The binder covered a mostly β-strand surface of the OprF membrane domain protein from Ornithobacterium rhinotracheale. Its second strand paired with a target strand, its second helix lay across neighbouring strands, and the loop between them met a polar patch. All structures and binding outcomes described here were computed, and none was measured.

Target sequence: MKKFLIVGALAIAGVMSAQTQKGNVVISGKSGLGYENVSIKDVDGSTNKFDFAVGAGYFVADNLSIGAEAEVSSIKASGSDAVNLYSFLPSVSYYFGQTNARPYLKGQVGLAGASASGTTKTGLALGAEAGVAYFFTNNFAANINLGYKNLKIDQVKTNTFNTGVGLAVFF

Starting binder sequence: SKETIIINQYFGKIDPKDIKKLIELAKKYKDKDPDIYDTIILAMFGIMAQNQGIIRTTTITVEDN

This is the structural model for those sequences.
Amino acid sequence: MKKFLIVGALAIAGVMSAQTQKGNVVISGKSGLGYENVSIKDVDGSTNKFDFAVGAGYFVADNLSIGAEAEVSSIKASGSDAVNLYSFLPSVSYYFGQTNARPYLKGQVGLAGASASGTTKTGLALGAEAGVAYFFTNNFAANINLGYKNLKIDQVKTNTFNTGVGLAVFF
Amino acid sequence: SKETIIINQYFGKIDPKDIKKLIELAKKYKDKDPDIYDTIILAMFGIMAQNQGIIRTTTITVEDN
């Protein structure tokens, strides 16, 4: 009984709010977020790590959103200072198709960096993502994605390709 | 000159051999250019701290012109 009321409320909300319709807001997250403690056999101490990322966007036109993604991460080994990582990436996304399986593209530009022991380094980050969002309702989707990110800090550059999954709420 | 290392991660886990390669690269700069050393170390921890993704491949390039 209670499960049918929840499903019914989500269905009604879906009818009242289009997926990627102009004026809608999207809040998103990706898999793998959270806290982890890692210990190695025969090594004293352990490593703790934390990763939290969230995205938000606003549909300025049908299927076209402008927003940003933010990520904070931390890693600390026993007996050392924590290393903290951060990024803030303004983003533009476009969704294709007319079914519940919606291909999308995302472009990003912003800042990313790290700090440890009072030293902070920040660099330019560029990103792109392509994926398919599957809308379980008009308000909830999961996606499979391929992401690319370029980060440059001083003389060090990284290029990252990532295959992942995410969740998003549209309202 | 330009040095490049490729790091692979599966479900957020990094091969220890790849971490060793990063440490060895960083050591080349420890006495010569501590700023580059620090940046490589921060990049290594960034890769290790991020849990996102199923398959993740990072190419790290250091230019010391």
């Amino acid at each position: 009984m209670k499960k049918f009321l929840i499903v019914g409320a989500l269905a009604i909300a879906g009818v009242m709010s289009a997926q990627t319709q102009k004026g809608n807001v999207v809040i998103s997250g990706k898999s793998g977020l959270g806290y982890e403690n890692v210990s190695i056999k025969d090594v004293d101490g352990s490593t703790n790590k934390f990763d939290f990322a969230v995205g938000a966007g606003y549909f300025v036109a049908d299927n076209l959103s402008i927003g940003a993604e933010a990520e904070v991460s931390s890693i600390k080994a026993s007996g050392s200072d924590a290393v903290n990582l951060y990024s803030f990436l303004p983003s533009v996304s476009y969704y294709f198709g007319q079914t519940n399986a919606r291909p999308y593209l995302k472009g990003q530009v912003g800042l990313a960096g790290a700090s440890a022991s009072g030293t902070t380094k920040t660099g330019l980050a560029l990103g792109a993502e392509a994926g398919v969002a599957y809308f379980f309702t008009n308000n909830f989707a999961a996606n499979i994605n391929l992401g690319y990110k370029n980060l440059k800090i001083d003389q060090v550059k990284t290029n990252t390709f990532n295959t992942g999954v995410g969740l998003a709420v549209f309202f | 000159s330009k040095e490049t290392i490729i790091i692979n991660q599966y479900f957020g886990k990094i091969d220890p051999k790849d971490i060793k390669k990063l440490i060895e690269l960083a050591k080349k700069y420890k006495d010569k250019d501590p700023d580059i050393y620090d940046t490589i170390i921060l990049a290594m921890f960034g890769i290790m701290a991020q849990n996102q993704g199923i398959i993740r491949t990072t190419t790290i390039t250091v230019e010391d012109n």

Each candidate carried substitutions in the binder and was compared with the baseline, the best design up to that point.

The first candidate was D35T+Q50Y. Helix residue Asp35 had grazed target Lys121, and loop residue Gln50 had lain near target Asp51, Glu71 and Ser73. Predicted affinity decreased. Tyr50 packed against target Glu71, but binder Thr39 traded its hydrogen bond with target Lys121 for one with Asp154, and binder Gln52 left target Leu33. The new packing apparently did not offset these shifts, and the baseline stayed.

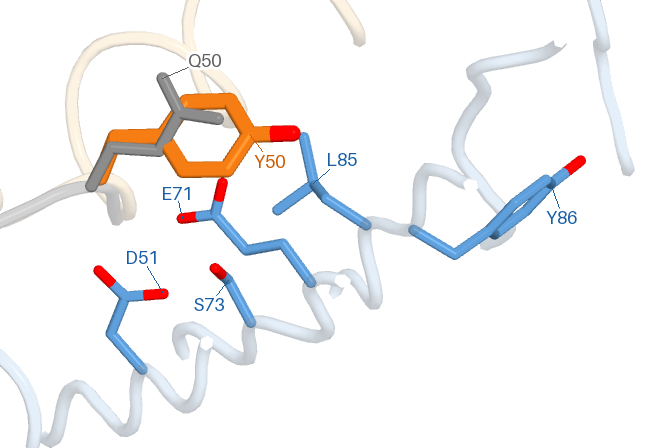
Q50Y near target Asp51, Glu71 and Ser73, with the old side chain gray, the new one orange and target residues blue. Throughout, dashed lines are the polar contacts of just the one model drawn; some don't hold up in repeat predictions, and the text doesn't count them.

Q52S shortened a loop glutamine that had packed on target Leu33 and hydrogen-bonded to Glu71. The substitution was predicted to be neutral and was not kept. Serine made only glancing contacts, which suggested that the glutamine's interactions contributed little overall.

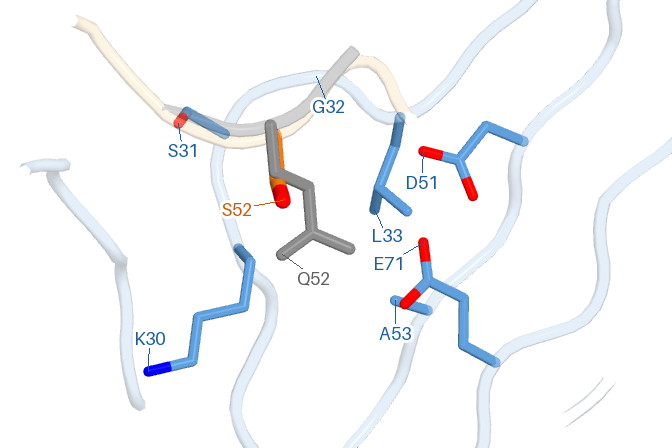
Q52S beside target Leu33, Asp51 and Glu71.

In D35E+D38L+I54T, both helix aspartates had only brushed target Lys121, while loop residue Ile54 had shared a backbone hydrogen bond with target Thr163 and packed on Gly164. Predicted affinity fell sharply. Glu35 formed a salt bridge with target Lys121 but sat near the like-charged Asp154, Leu38 packed on target Thr119 and Lys121, and Thr54 added a hydrogen bond to target Thr163. Binder Thr39 lost its bond to Lys121, so the new side chains may have disturbed that area.

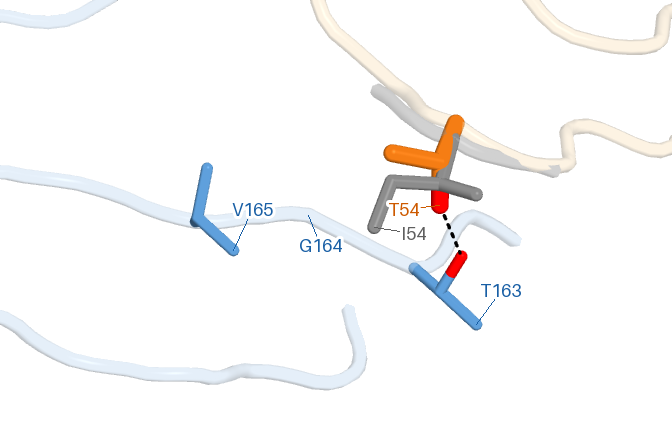
I54T next to target Thr163, Gly164 and Val165.

I54T+T58V+E63H changed Ile54 along with two strand residues. Thr58 had packed on target Thr158 and hydrogen-bonded to Thr160, and Glu63 had paired with the backbone of target Gln155. Predicted affinity was essentially unchanged, and the baseline remained. Val58 packed on target Thr160, while Thr54 and His63 kept their backbone bonds. Such bonds need no particular side chain, which probably explained the tolerance.

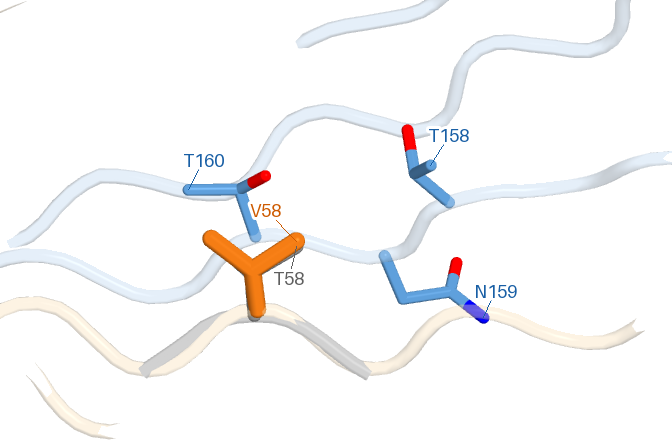
T58V opposite target Thr158, Asn159 and Thr160.

D35E+I54K altered the aspartate near target Lys121 and the isoleucine against target Gly164. The pair was predicted to be deleterious. Glu35 again bridged to Lys121 while approaching Asp154, and Lys54 kept its backbone bond but lost the packing. Either that loss or repulsion between the acids could have outweighed the salt bridge.

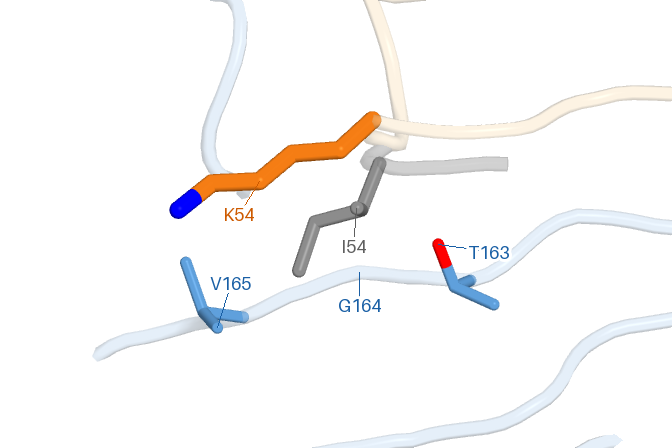
I54K alongside target Thr163, Gly164 and Val165.

K13V+D35E+T58F replaced a loop lysine with no steady target contact, the aspartate near target Lys121, and the threonine bonded to target Thr160. A large decrease in predicted affinity followed. Val13 made no steady contact, Glu35 behaved as before, and Phe58 packed on target Thr158 and Thr160 without the hydrogen bond. Glu35 had now appeared in several losing candidates, though never alone, so its role remained uncertain.

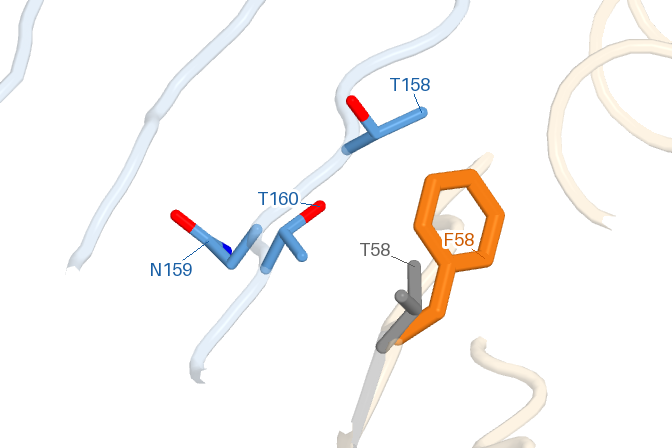
T58F over target Thr158 and Thr160.

T39H+A49L+R56L involved three interface residues. In the helix, Thr39 had touched target Lys121, Ile153 and Val156, and Ala49 had rested on target Ile75; in the strand, Arg56 had lain across target Thr160 and Asn162. The combination was predicted to be strongly deleterious. The binder could not be placed reliably, leaving no contacts to interpret. Crowding by the larger helix residues was one possibility.

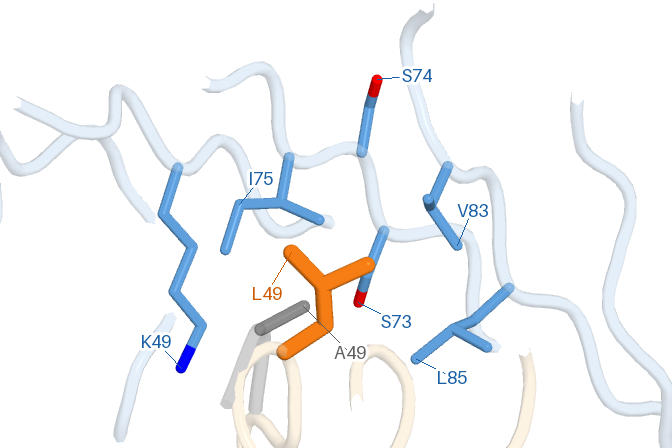
A49L near target Ser73, Ile75 and Val83.

For I40A+G53N, helix residue Ile40 had just reached target Val156, and loop residue Gly53 had skimmed target Ser31 and Asn162 through Gly164. Predicted affinity decreased greatly. Both new residues touched the target only lightly, and binder Gln52 lost its contacts with target Leu33 and Glu71. The loop may have needed glycine's flexibility, or the helix may have needed isoleucine's bulk for support.

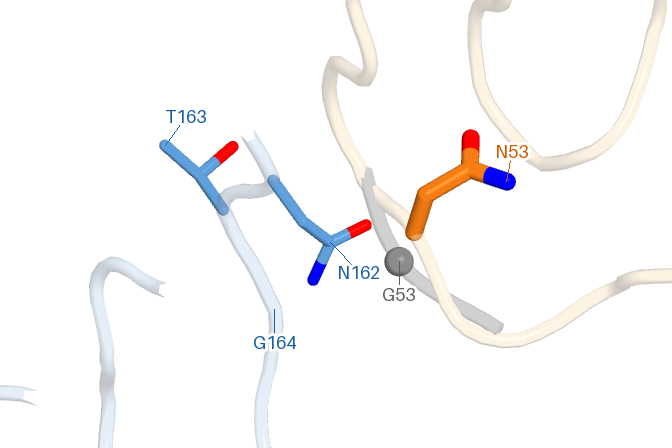
G53N by target Asn162, Thr163 and Gly164.

I36Y exchanged a helix isoleucine that had packed on target Gln155. This alone was predicted to be highly deleterious. Tyrosine still met Gln155, but binder Thr39 stopped packing on target Lys121, and binder Asn51 lost hydrogen bonds to target Lys49 and Asp51. Such distant effects suggested that the ring shifted the binder's seating.

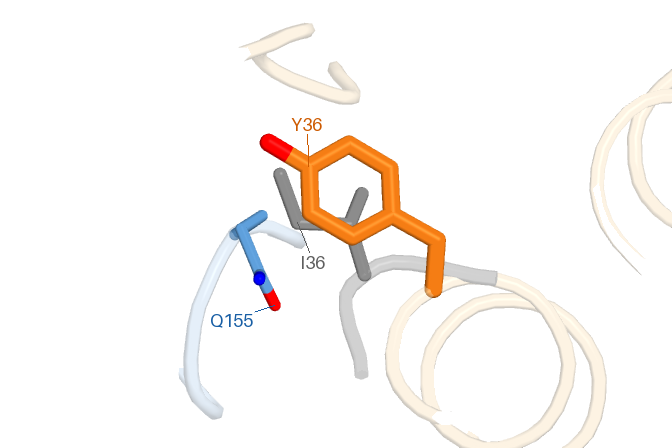
I36Y against target Gln155.

Next came K13Y+M48I+E63D. Lys13 had lacked a steady contact, helix residue Met48 had packed on target Ile75 and bonded through its backbone to target Lys49, and Glu63 had paired with target Gln155. Predicted affinity increased, and this candidate became the baseline. Ile48 and Asp63 preserved those contacts, Tyr13 made no steady ones, and binder Gln50 gained packing on target Glu71, although Thr39 lost its hydrogen bond to target Lys121. The less flexible isoleucine may have suited Ile75, but the contacts did not clearly explain the gain.

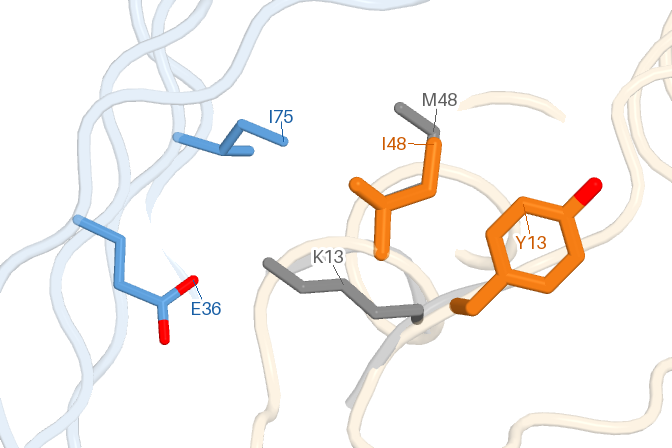
M48I and K13Y, shown with target Glu36 and Ile75.

L42F enlarged a helix leucine that had rested on target Ala114 and Lys121. It was predicted to be beneficial and was carried into the baseline. Phenylalanine kept both contacts and spread onto target Val83, Ser115, Ala116 and Thr119, while binder Thr39 and Gln50 gained hydrogen bonds to target Asp154 and Ser73, respectively. These mostly small side chains probably formed a shallow bed that a flat ring covered better than leucine.

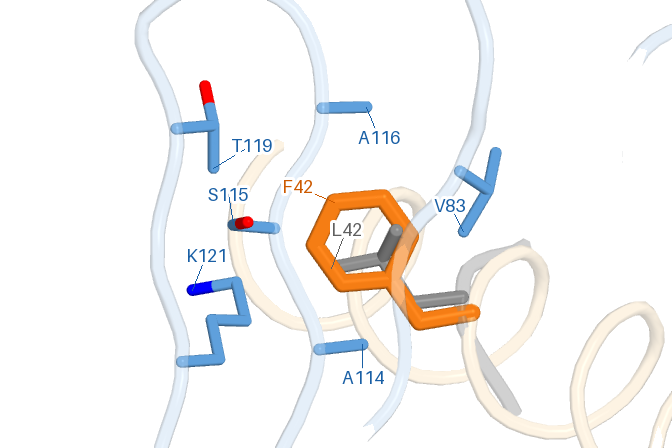
L42F among target Val83, Ala114, Ser115, Ala116, Thr119 and Lys121.

N51Q+Q52E+G53A reworked the loop. In this baseline, Asn51 and Gly53 had touched the target lightly, while Gln52 had packed on target Leu33 and hydrogen-bonded to Asp51 and Glu71. Predicted affinity went down. Gln51 gained bonds to the backbone of target Lys30 and Ser31, and Ala53 made little contact. Glu52 lost the glutamine's interactions and lay near target Glu36, so added negative charge in an acidic patch was a plausible cause.

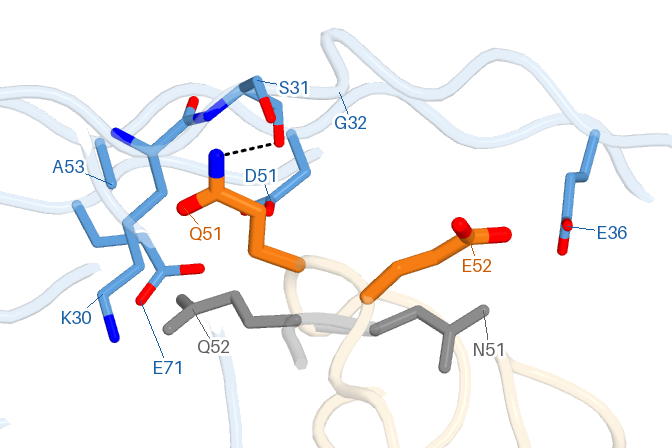
N51Q and Q52E near target Lys30, Ser31, Glu36, Asp51 and Glu71, with the old binder laid onto the new pose.

I40N+F42Y+D63E changed the isoleucine near target Val156, the phenylalanine on the patch around target Ala114, and the aspartate paired with target Gln155. Together they were predicted to be severely deleterious. Asn40 still grazed Val156 and Glu63 kept its backbone bond, but Tyr42 no longer packed on target Val83 or Ser115. The hydroxyl may have fitted poorly, or a polar residue at position 40 may have weakened the helix's packing.

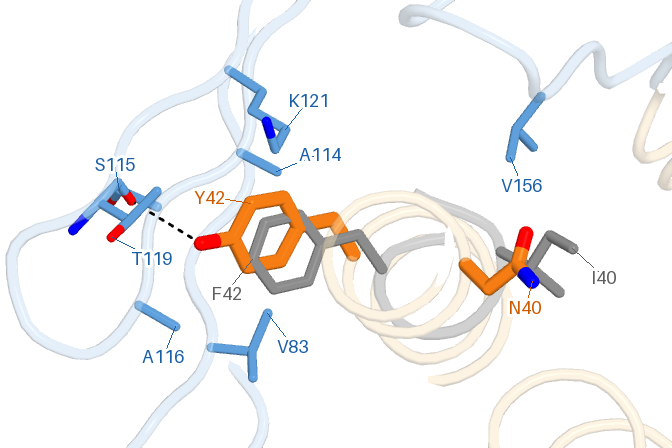
F42Y and I40N with target Val83, Ala114, Ser115, Lys121 and Val156.

In Q52S+I54P, Gln52 had contacted target Leu33, Asp51 and Glu71, and Ile54 had shared a backbone bond with target Thr163. Predicted affinity rose, making this the new baseline. Ser52 made only faint contacts, and Pro54, which has no amide hydrogen, packed on Thr163 in place of the bond. Binder Asn51 gained a backbone bond to target Asp51, and binder Asp35 packed on target Lys121, though close to Asp154. Proline may have stiffened the entry to the strand. Q52S alone had been neutral, but on an earlier baseline, so proline's share was uncertain.

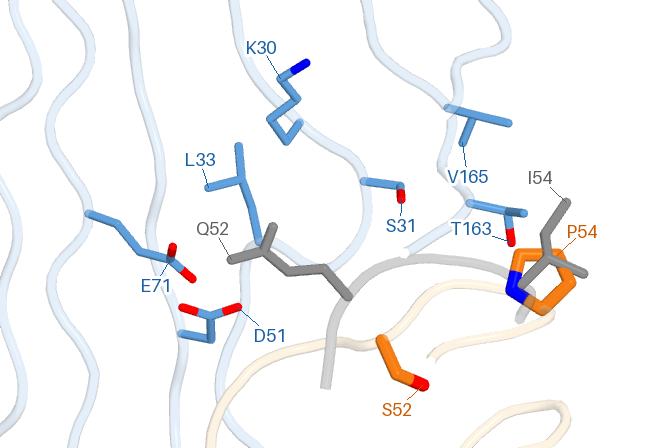
Q52S and I54P near target Leu33, Asp51, Glu71 and Thr163.

R56L replaced the strand arginine lying across target Thr160 and Asn162. Predicted affinity dropped steeply. Leucine packed only on Asn162, and binder Asp35 and Phe42 lost packing on target Lys121 and Val83, respectively. Arginine's reach and polar tip probably suited this polar surface better, and its loss may also have hurt the earlier candidate containing R56L.

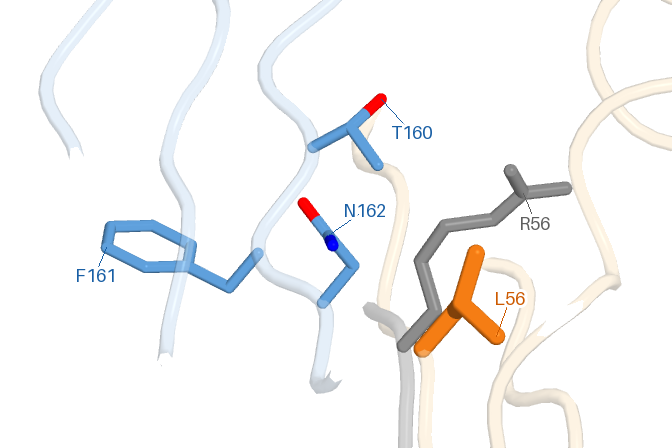
R56L facing target Thr160, Phe161 and Asn162.

I36Y was then applied to the current baseline, where Ile36 still packed on target Gln155. Again the predicted decrease in affinity was large. Tyr36 retained that contact, but binder Asp35 lost its packing on target Lys121. As in the earlier I36Y candidate, binder Ile19 came against target Ile40, consistent with the ring displacing the binder.

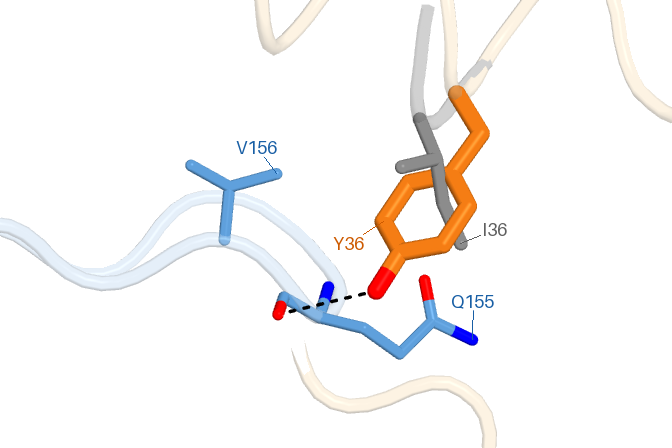
I36Y beside target Gln155 and Val156.

The best design overall carried K13Y+L42F+M48I+Q52S+I54P+E63D. Its predicted affinity was far above that of the start, and its interface was modelled with confidence.

Final binder sequence: SKETIIINQYFGYIDPKDIKKLIELAKKYKDKDPDIYDTIIFAMFGIIAQNSGPIRTTTITVDDN

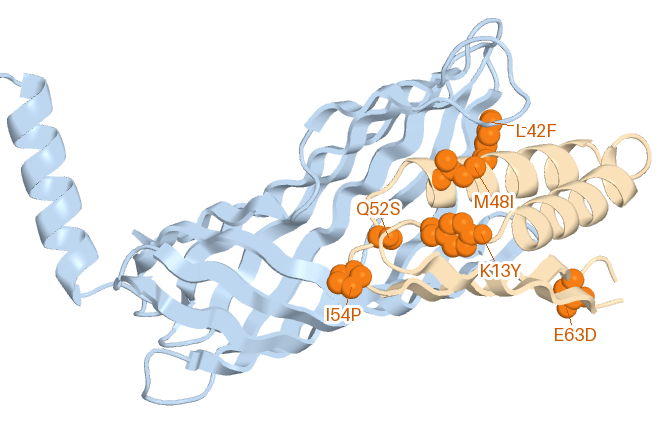
The final complex, with the target pale blue, the binder pale orange and side chains that differ from the start as orange spheres.

For this target, the predictions favored a binder strand whose residues 55, 57, 59, 61 and 63 paired through the backbone with the target from Thr163 to Gln155, with arginine at 56 spanning target Thr160 and Asn162. On the helix, they favored phenylalanine at 42 over the patch around target Ala114 and a compact isoleucine at 36 against target Gln155. Binder Phe45, Ile48 and Ala49 supplied nonpolar cover for target Ile75, and Thr39 packed on target Ile153 and Val156. The best loop combined Asn51, bonded to target Gly32 and Asp51, with Ser52, Gly53 and Pro54.

The clearest substitutions to avoid were tyrosine at 36 and leucine at 56. Evidence from combined substitutions also argued, less firmly, against glutamate at 35 or 52, tyrosine at 42, and replacing Ile40 or Gly53.